A designed minibinder on a bacterial sigma factor

A tyrosine sits near the middle of this site, on a target helix, and the third helix of the binder lies across it. The target is an RNA polymerase sigma factor from a Bacillota bacterium, a member of the protein family that guides RNA polymerase to promoters. The binder is a 70-residue minibinder made of three helices. Every structure and every binding effect described here was computed; none was measured.

Target sequence: MKGLRHVGFDELYEENAAAVYGYLMFKLRSEELAEDLLQETFLAVYQSLERAEKIKAPKAWILAIAQNKMVDHLRQKKPLKSLSQAEPSYRQEIDSHLFLGEILDQLAGVEQAIIYGLYVEDLTYSELAGILGIPAGTVKSKAHYARKRLRQWLKEAGK
Starting binder sequence: MPSRAEARLERLRELVRRLQRNPGDEEAGRELNELLREMSRDAFFDPRETSLEAISARIVYNLFREIARQ

The two are predicted to dock like this:
Amino acid sequence: MKGLRHVGFDELYEENAAAVYGYLMFKLRSEELAEDLLQETFLAVYQSLERAEKIKAPKAWILAIAQNKMVDHLRQKKPLKSLSQAEPSYRQEIDSHLFLGEILDQLAGVEQAIIYGLYVEDLTYSELAGILGIPAGTVKSKAHYARKRLRQWLKEAGK
Amino acid sequence: MPSRAEARLERLRELVRRLQRNPGDEEAGRELNELLREMSRDAFFDPRETSLEAISARIVYNLFREIARQ
Repeated sequence: MKGLRHVGFDELYEENAAAVYGYLMFKLRSEELAEDLLQETFLAVYQSLERAEKIKAPKAWILAIAQNKMVDHLRQKKPLKSLSQAEPSYRQEIDSHLFLGEILDQLAGVEQAIIYGLYVEDLTYSELAGILGIPAGTVKSKAHYARKRLRQWLKEAGK
Repeated sequence: MPSRAEARLERLRELVRRLQRNPGDEEAGRELNELLREMSRDAFFDPRETSLEAISARIVYNLFREIARQ
């Protein structure tokens, strides 16, 4: 009975890989880094599969793993692998000014993560608090600040 | 000659600009939501189909929806 509610690795990957890749792309603006960290994240999921089978909110749990891998990587400052892979990063930087680029660059990384979680992945404040390692009340106040700035920026861009 | 991916990104940009000029443009909103749903389906089968432009457009779409509700 209980085993029928557990998901396998393939289902976890299929249901969550796009959310994880999108988060890493949004934060890192590098296809190469996002692909590398996606792989590292799901390797860790695979290695913890018995625990993963009992997780009630697998998307948030997997995103927390991805967040930790990303923080560890940024601490190490991995170099780019080749020049051709650097070109996607250049295009992503230019495209980040498309609609929100200027205002996103003015937001702290925590605020950017909150905006992604709320609007792209429909995460709760509690889930975001767990992913980011900060209190839910802090997530709520940072979300309020970031929303206010984004709305103001959109009004000015529309003029 | 633009690729299919480039053409899709250009349409995404056009729809967002229409909403920036007029948040009440219901046709642009419907078209943008439909395009974003299509892109999400592609990303389900291949996560690398996820693009930064699509992510940003989803955020903009949801912010316009919030403004329209007020």

That tyrosine is target Tyr119. In the starting model, binder Ile59, Asn62, Leu63 and Glu66 all touch it, and Asn62 also hydrogen-bonds to its backbone. Around it the target offers a greasy groove, with Phe26, Leu100, Ile115, Tyr116, Val120 and Leu154, which binder helix 3 fills with Ile55, Ile59, Leu63 and their neighbors. Binder helix 1 leans on target Phe99, in a loop. The binder's second helix and the loop after it face a target helix that carries Glu14, Ala17 and Tyr21. Each candidate below changes the working design, which is the best version so far, and is compared with it.

Carrying Arg21Thr, the binder is predicted to be no different from the working design. Arg21 is on binder helix 1, at the edge of the site, where it only grazes target Gly158. The threonine has no lasting contact with the target. So little rested on the arginine that its loss probably matters little. The working design keeps Arg21.

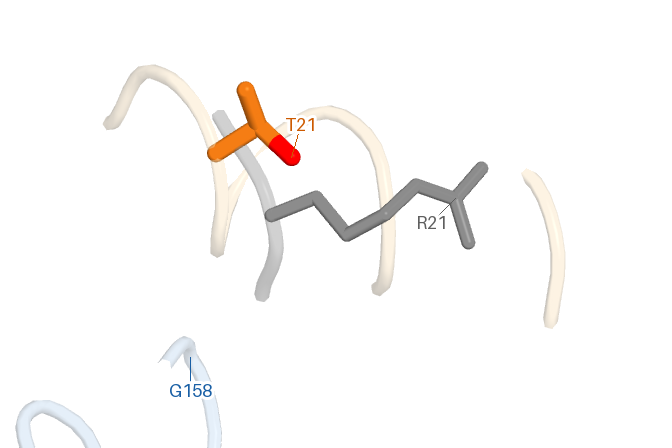
Arg21Thr beside target Gly158, with the old side chain in gray, the new one in orange and the target residue in blue. Each close-up shows one of several predicted models, with close polar atoms joined by dashes; some don't hold up in repeat predictions, and the text doesn't count them.

As for Ser40Asp with Phe44Leu, the pair is predicted to weaken affinity for the target by a wide margin. Both residues are on binder helix 2. Residue 40 touches nothing on the target before or after, whereas Phe44 lies against target Glu14 and Leu44 reaches nothing. Nearby, binder Pro47 and Arg48 lose their contacts with target Tyr21, and Pro47 also leaves Ala17. Thr50 and Arg58 pick up new ones, apparently not enough to compensate. The two swaps were not separated, and neither is kept.

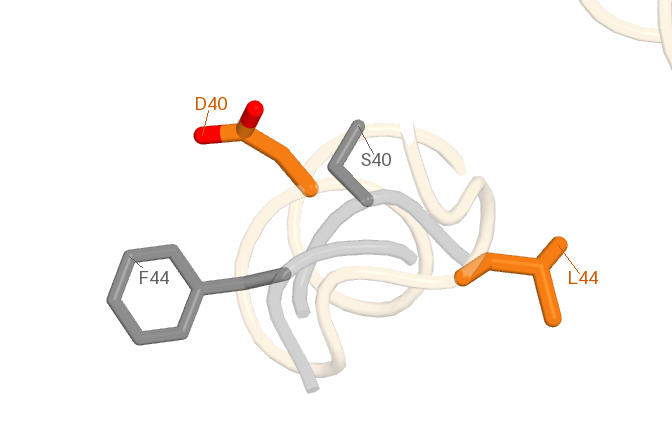
Ser40Asp and Phe44Leu, with the old binder laid onto the new pose and no target residue close enough to be drawn.

With Phe44Arg and Thr50Lys assessed together, the binder is predicted to outperform the working design. Phe44 had packed against target Glu14; Arg44 forms a salt bridge with the adjacent Glu15. In the loop, Thr50 had touched target Tyr21; Lys50 rests on Gly22 and pairs with Glu121. Two positive side chains now meet two target acids, which probably accounts for the gain, though the share of each is unknown. Both swaps join the working design.

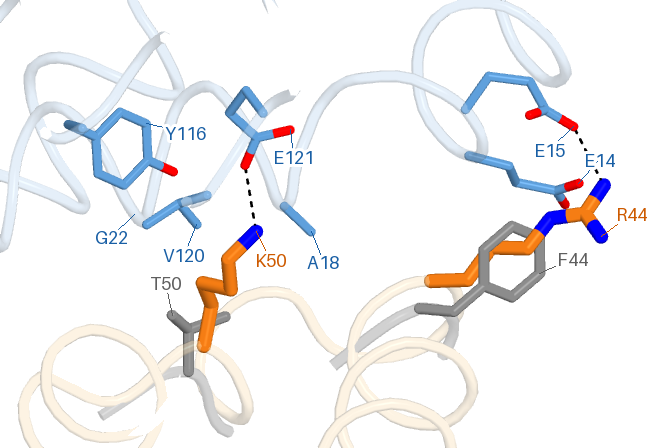
Phe44Arg and Thr50Lys, with target Glu14, Glu15, Gly22 and Glu121 among the residues drawn.

On Glu53Trp with Asn62Met, both on helix 3, predicted binding goes down. Glu53 had only light contact with target Ile94 and Leu98; Trp53 packs on His97 instead. Met62 still covers target Tyr119 but gives up the hydrogen bond that Asn62 made to its backbone. Binder Arg58 gains a hydrogen bond to that backbone and a salt bridge with target Asp122, yet the total still falls. Losing the polar contact at 62 may be part of the cost, but the swaps came together. The working design keeps Glu53 and Asn62.

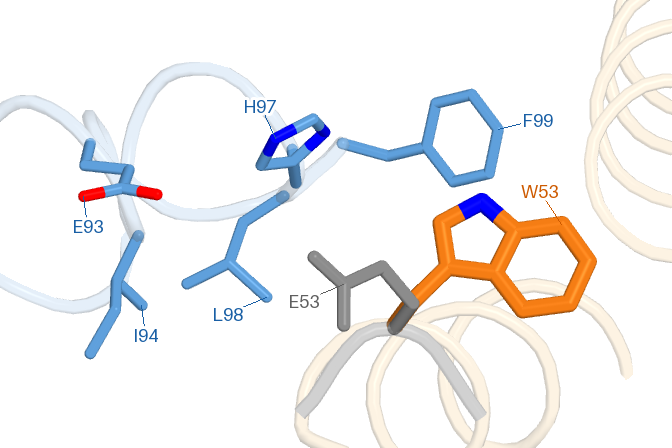
Glu53Trp, with target Ile94, His97, Leu98 and Phe99 among the residues drawn.

Carrying Ser56Arg, the binder is predicted to be about as strong as the working design. Ser56, on helix 3, is a small residue against target Leu98. The much longer arginine packs on target Phe99 and Leu104, but it also brings its positive charge close to target Arg29. The added packing and the repulsion may roughly cancel. Ser56 stays.

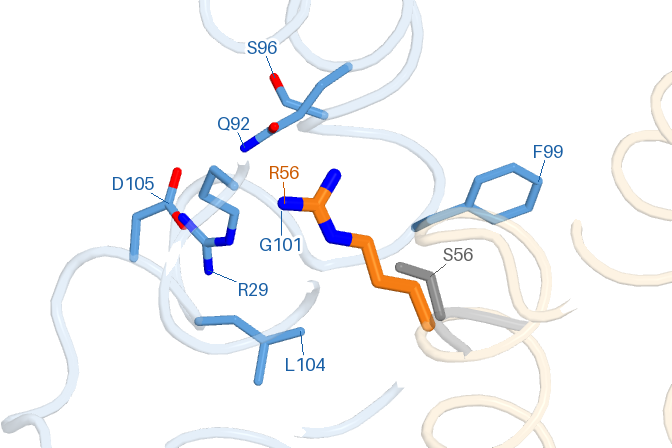
Ser56Arg, with target Arg29, Phe99 and Leu104 among the residues drawn.

As for Leu52Ile with Ile59Leu, the pair is predicted to weaken affinity for the target. These are close relatives traded on helix 3. Leu59 keeps every contact Ile59 had, with target Phe26, Leu100, Ile115, Tyr119 and Val120. Ile52 holds on to Met25 but loses Arg29 and Ile94, and binder Ile67, farther along, lets go of target Lys155. The thinner packing at 52 is a plausible cause, although the change at 59 cannot be cleared. Neither swap is kept.

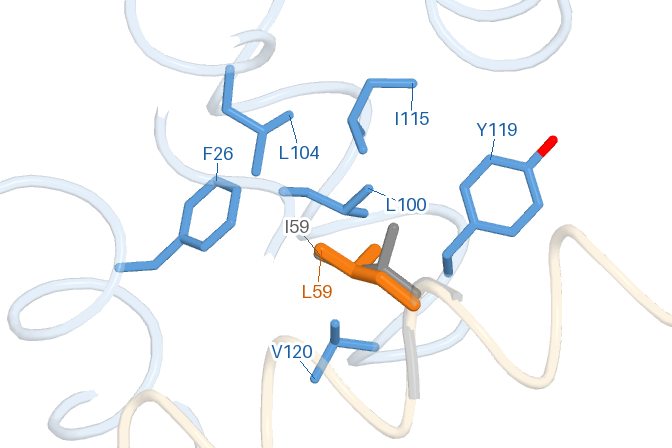
Ile59Leu, with target Phe26, Leu100, Ile115, Tyr119 and Val120 among the residues drawn.

With Arg13His and Lys50Tyr assessed together, the binder is predicted to underperform the working design badly. On helix 1, Arg13 had a hydrogen bond and packing with target His97; His13 packs on Leu98 instead. In the loop, Tyr50 touches target Ala18, Gly22 and Val120, more neighbors than Lys50 had, but it has no charge to pair with Glu121. The lost salt bridge probably hurts, though the change at 13 may contribute as well. Arg13 and Lys50 remain.

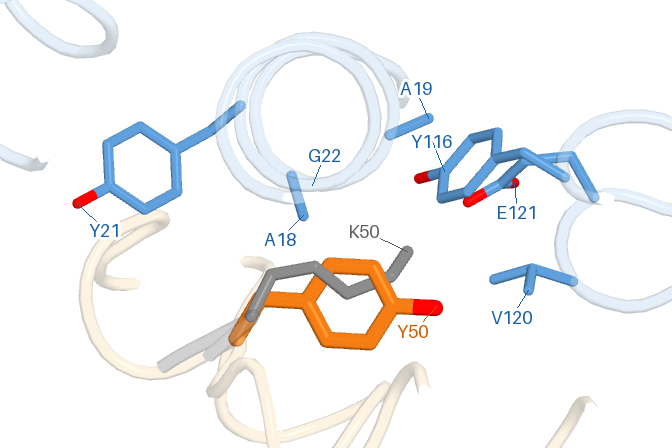
Lys50Tyr, with target Ala18, Gly22, Val120 and Glu121 among the residues drawn.

On Arg13Glu, Ala43Leu, Lys50Asn and Leu63Ile together, predicted binding drops sharply. The model finds no dependable arrangement for this candidate, so there are no new contacts to read. What is at stake is clear from the working design: Arg13 on target His97, Lys50 paired with Glu121, and Leu63 on Tyr119, Leu150 and Leu154, while Ala43 only brushes Ala18. Two of the four swaps remove a positive charge, which may matter beside Glu121, but the set cannot be untangled. None is kept.

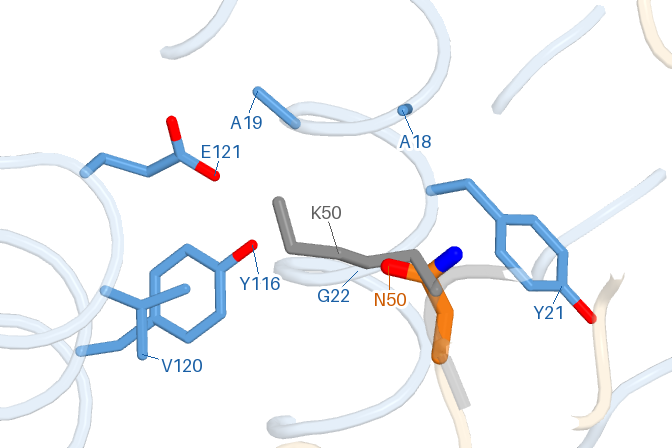
Lys50Asn, with target Ala18, Gly22, Val120 and Glu121 among the residues drawn.

Carrying Ile55Leu, the binder is predicted to be weaker than the working design. Ile55 is on helix 3, against target Gly22, Phe26 and Tyr116. Leu55 keeps all three and adds Val120, and Lys50 gains Ala18; the only loss is between binder Ile67 and target Lys155. On contacts alone this looks nearly even, so they do not explain the drop. Because the swap was made alone, the penalty does belong to it. Ile55 stays.

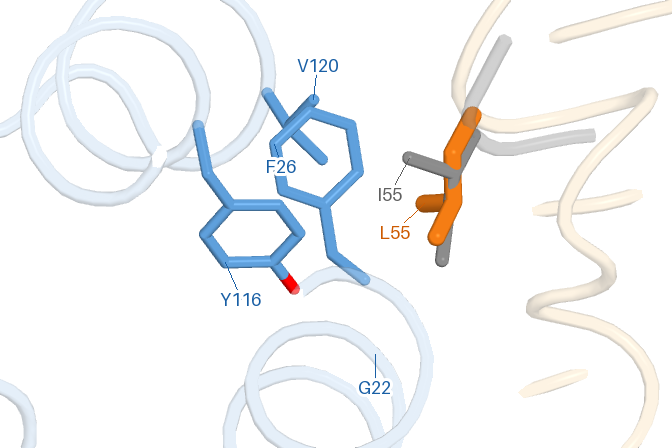
Ile55Leu with target Gly22, Phe26, Tyr116 and Val120.

As for Val60Gln, it is predicted to improve affinity for the target. Val60, on helix 3, packs on target Leu100. Gln60 keeps that contact, adds Leu154, and hydrogen-bonds to the backbone of Leu98, which a valine side chain cannot do. Helix 1 engages more too: Arg13 and Arg17 pack on target Leu98, and Gln20 hydrogen-bonds to the backbone of His97. The new polar contacts with the loop likely drive the gain. Gln60 joins the working design.

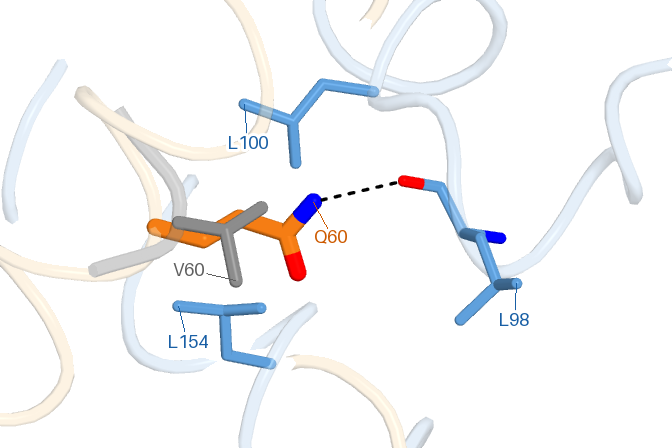
Val60Gln with target Leu98, Leu100 and Leu154.

With Ser56Phe and Leu63His assessed together, the binder is predicted to fall far short of the working design. Ser56 now hydrogen-bonds to the backbone of target Leu98 and Leu100. Phe56 gives that up for packing on Phe26, Ile94, Leu100, Gly101 and Leu104. His63 loses Tyr119 and Leu150, keeps Leu154 and meets Arg151. Helix 1 also lets go of target Leu98. Swapping a small polar residue for a bulky greasy one probably disturbs the loop contacts, but His63 may share the blame. Ser56 and Leu63 are retained.

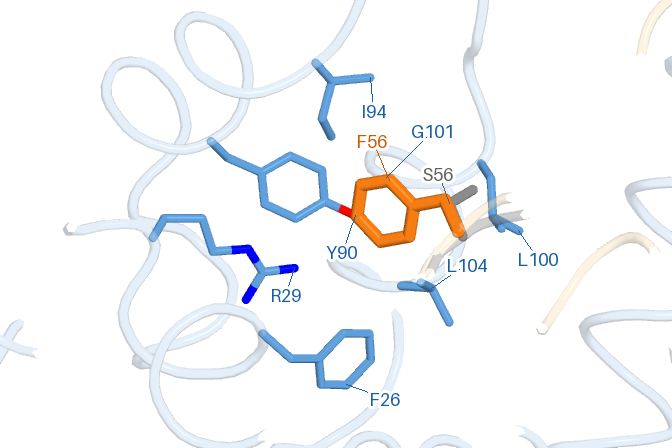
Ser56Phe, with target Phe26, Ile94, Leu100 and Leu104 among the residues drawn.

On Arg13Lys, Leu52Asp, Ile55Phe and Arg58Asp together, predicted binding goes down by a large amount. Again the model gives no trustworthy placement. In the working design, Leu52 packs on target Met25, Arg29 and Phe99, Ile55 on Gly22, Phe26 and Tyr116, and Arg58 on Val120, with Arg13 on Leu98. Putting a charged aspartate where Leu52 sits among greasy side chains is a likely problem, though no single swap can be held responsible. All four are dropped.

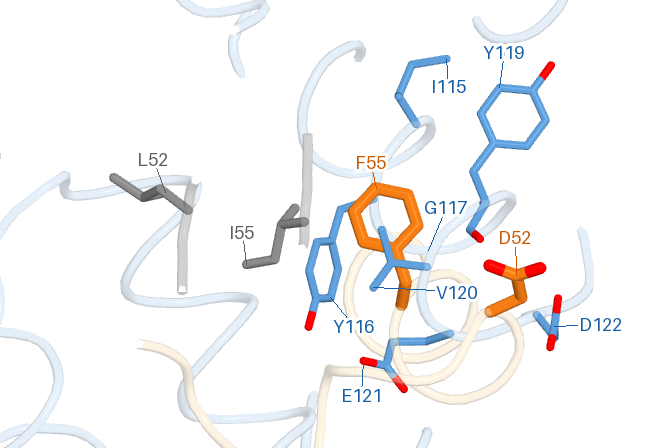
Leu52Asp and Ile55Phe, with the variant laid onto the earlier design's pose, and target Tyr116, Tyr119 and Val120 among the residues drawn.

Carrying Ser3Thr, the binder is predicted to be no different from the working design. Residue 3 is in the loop before helix 1 and has no lasting contact with the target as serine or as threonine. A small change away from the interface would be expected to do little. Ser3 stays.

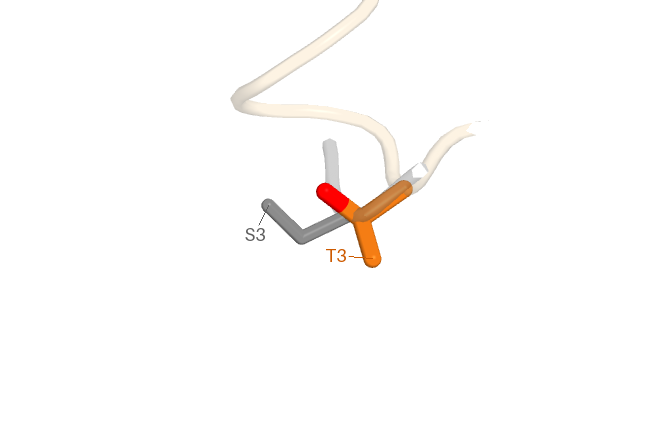
Ser3Thr, with no target residue close enough to be drawn.

As for Leu52Phe, Ile55Ser, Ile59Gln and Glu66Val, the set is predicted to weaken affinity for the target severely. No reliable pose emerges. The old contacts show what is being altered: Leu52, Ile55 and Ile59 fill the greasy groove, and Glu66 hydrogen-bonds to target Tyr119 and pairs with Arg151. Polar side chains at 55 and 59 and a neutral one at 66 suit those surroundings poorly, which may be why the candidate fails, but the four effects are not separated. None is kept.

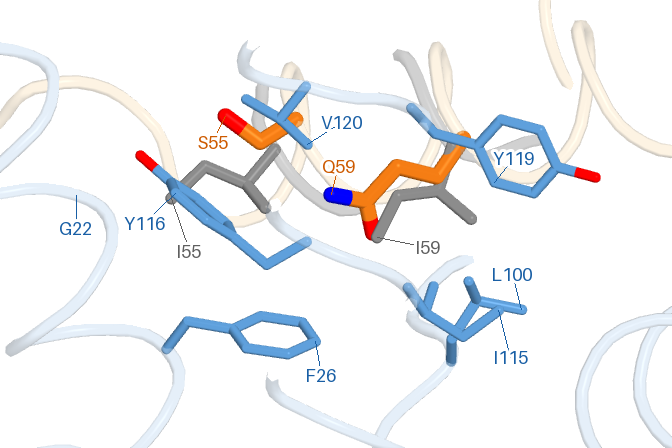
Ile55Ser and Ile59Gln, with the variant laid onto the earlier design's pose, and target Phe26, Leu100, Tyr116 and Tyr119 among the residues drawn.

With Gly29Ser assessed, the binder is predicted to perform like the working design. Gly29 is on helix 2, out of reach of the target, and Ser29 is too. With no interface contact to alter, the flat result is unsurprising. Gly29 stays.

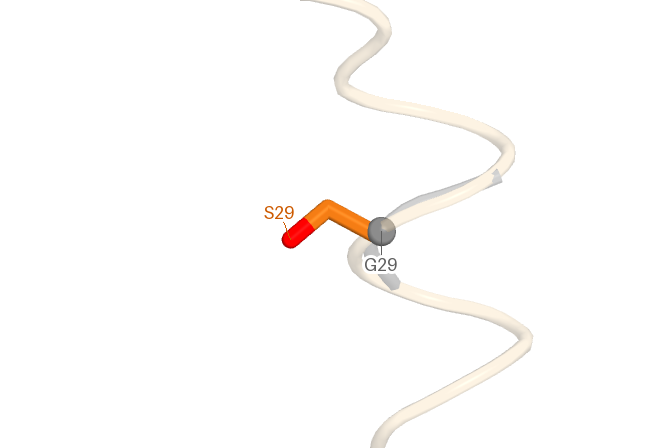
Gly29Ser, with no target residue close enough to be drawn.

On Lys50Arg, Arg58Met, Phe64Leu and Ile67Gln together, predicted binding stays about where it was. Arg50 keeps the salt bridge with target Glu121 and spreads onto Ala18 and Val120. Met58 still packs on Val120 and Leu64 on Leu154, while Gln67 keeps Arg151 but loses Lys155. Most contacts survive, including the charge pair, which fits the level result, though small gains and losses could be hiding one another. The working design is unchanged.

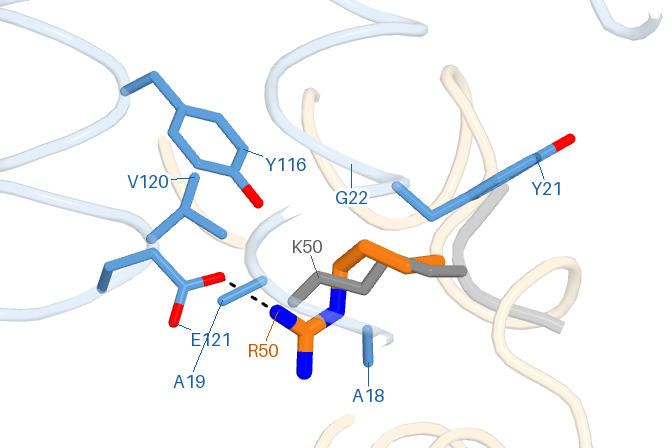
Lys50Arg, with target Ala18, Gly22, Val120 and Glu121 among the residues drawn.

Carrying Gln60Phe and Glu66Ile, the binder is predicted to be weaker than the working design. Phe60 packs on target Leu154 but loses Leu100 and the hydrogen bond to the backbone of Leu98; the helix 1 contacts with His97 and Leu98 go as well. Ile66 still lies on target Tyr119, without the hydrogen bond or the salt bridge to Arg151. Both swaps trade polar contacts for greasy surface, the probable reason for the loss, in unknown proportion. Gln60 and Glu66 stay.

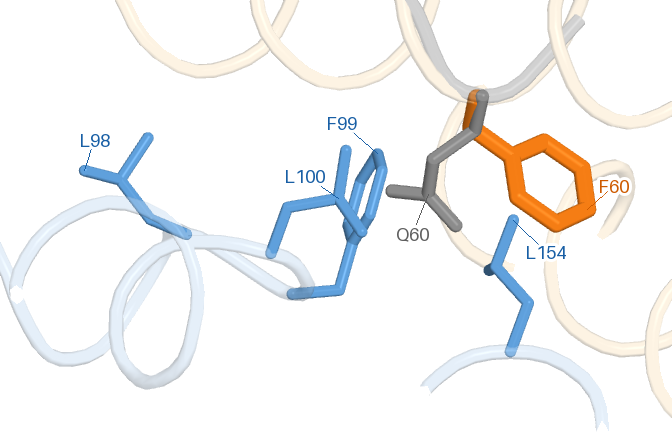
Gln60Phe with target Leu98, Phe99, Leu100 and Leu154.

As for Leu9His, Glu49Leu, Phe64Tyr and Gln70Glu, the set is predicted to improve affinity for the target. Residues 9 and 49 touch nothing on the target before or after. Tyr64 packs on target Leu154, as Phe64 did. Glu70, near the binder's end, forms a salt bridge with target Arg151 that Gln70 did not. Arg13 and Val16 also regain target Phe99, and Gln20 bonds to the backbone of Leu98, while Leu52 leaves Phe99. The new charge pair is a reasonable candidate for the gain, but nothing isolates it. All four swaps join the working design.

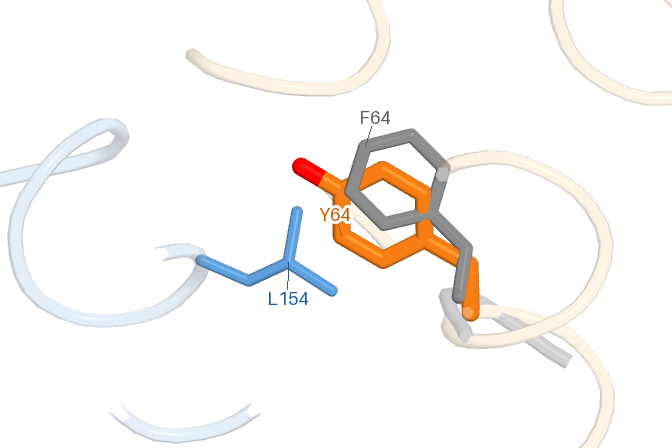
Phe64Tyr with target Leu154.

With Ser56Pro and Asn62Met assessed together, the binder is predicted to underperform the working design by a wide margin. The model settles on no dependable pose. Ser56 had hydrogen-bonded to the backbone of target Leu100, and Asn62 to that of Tyr119; neither proline nor methionine has a side chain that can replace those bonds. Proline also tends to disrupt a helix, and residue 56 is inside one. Either swap could be to blame. Ser56 and Asn62 remain.

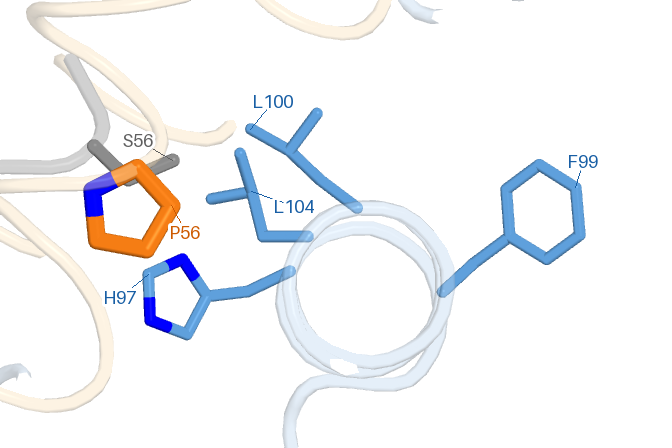
Ser56Pro with target His97, Phe99, Leu100 and Leu104.

The best design overall is therefore the one carrying Leu9His, Phe44Arg, Glu49Leu, Thr50Lys, Val60Gln, Phe64Tyr and Gln70Glu, and it is predicted to bind far better than the starting design.

Final binder sequence: MPSRAEARHERLRELVRRLQRNPGDEEAGRELNELLREMSRDARFDPRLKSLEAISARIQYNLYREIARE

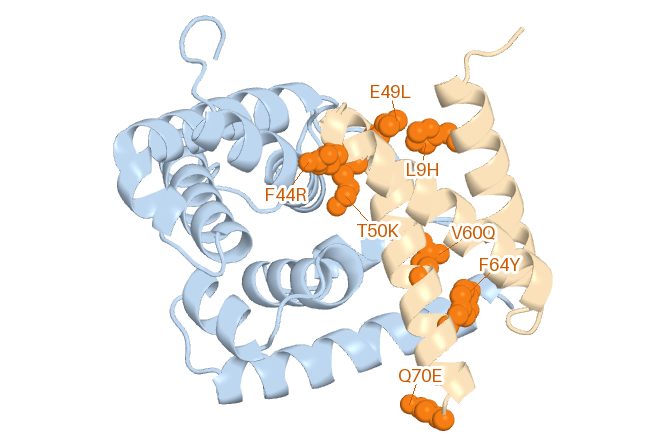
The whole final complex, with the target in pale blue, the binder in pale orange and the side chains that differ from the start as orange spheres.

What this target wants, as far as the predictions go, is a greasy helix with polar and charged residues placed around it. Binder positions 52, 55, 59 and 63 carry the core against target Phe26, Leu100, Tyr116, Tyr119 and Leu154. The predictions favor leucine at 52 and 63 and isoleucine at 55 and 59. Only Ile55Leu was tested alone, and even that mild swap costs something; the polar replacements in this core all came in sets that lost heavily.

Around the core, the predictions favor side chains that can hydrogen-bond to the target's backbone. Glutamine at 60 is the clearest case, since it helped on its own. Asparagine at 62 is worth keeping, because both sets with methionine there lost. Position 56 favors a small polar serine: arginine was tolerated, while phenylalanine and proline appeared only in sets that did much worse.

Charge should answer charge. A positive residue at 50 suits target Glu121: lysine arrived with a gain and arginine held level, while tyrosine and asparagine came in losing sets. Arginine at 44, near Glu14 and Glu15, is favored less certainly, because it was tested only alongside Lys50. Glutamate at 66, and perhaps at 70, suits target Arg151. Arg13 is best left alone, as every set that changed it lost heavily, though never by that swap alone. Positions 3, 21 and 29 look free to vary, at least for the small changes tried there. The main things to avoid are greasy bulk where a polar contact exists and polar or charged groups in the core.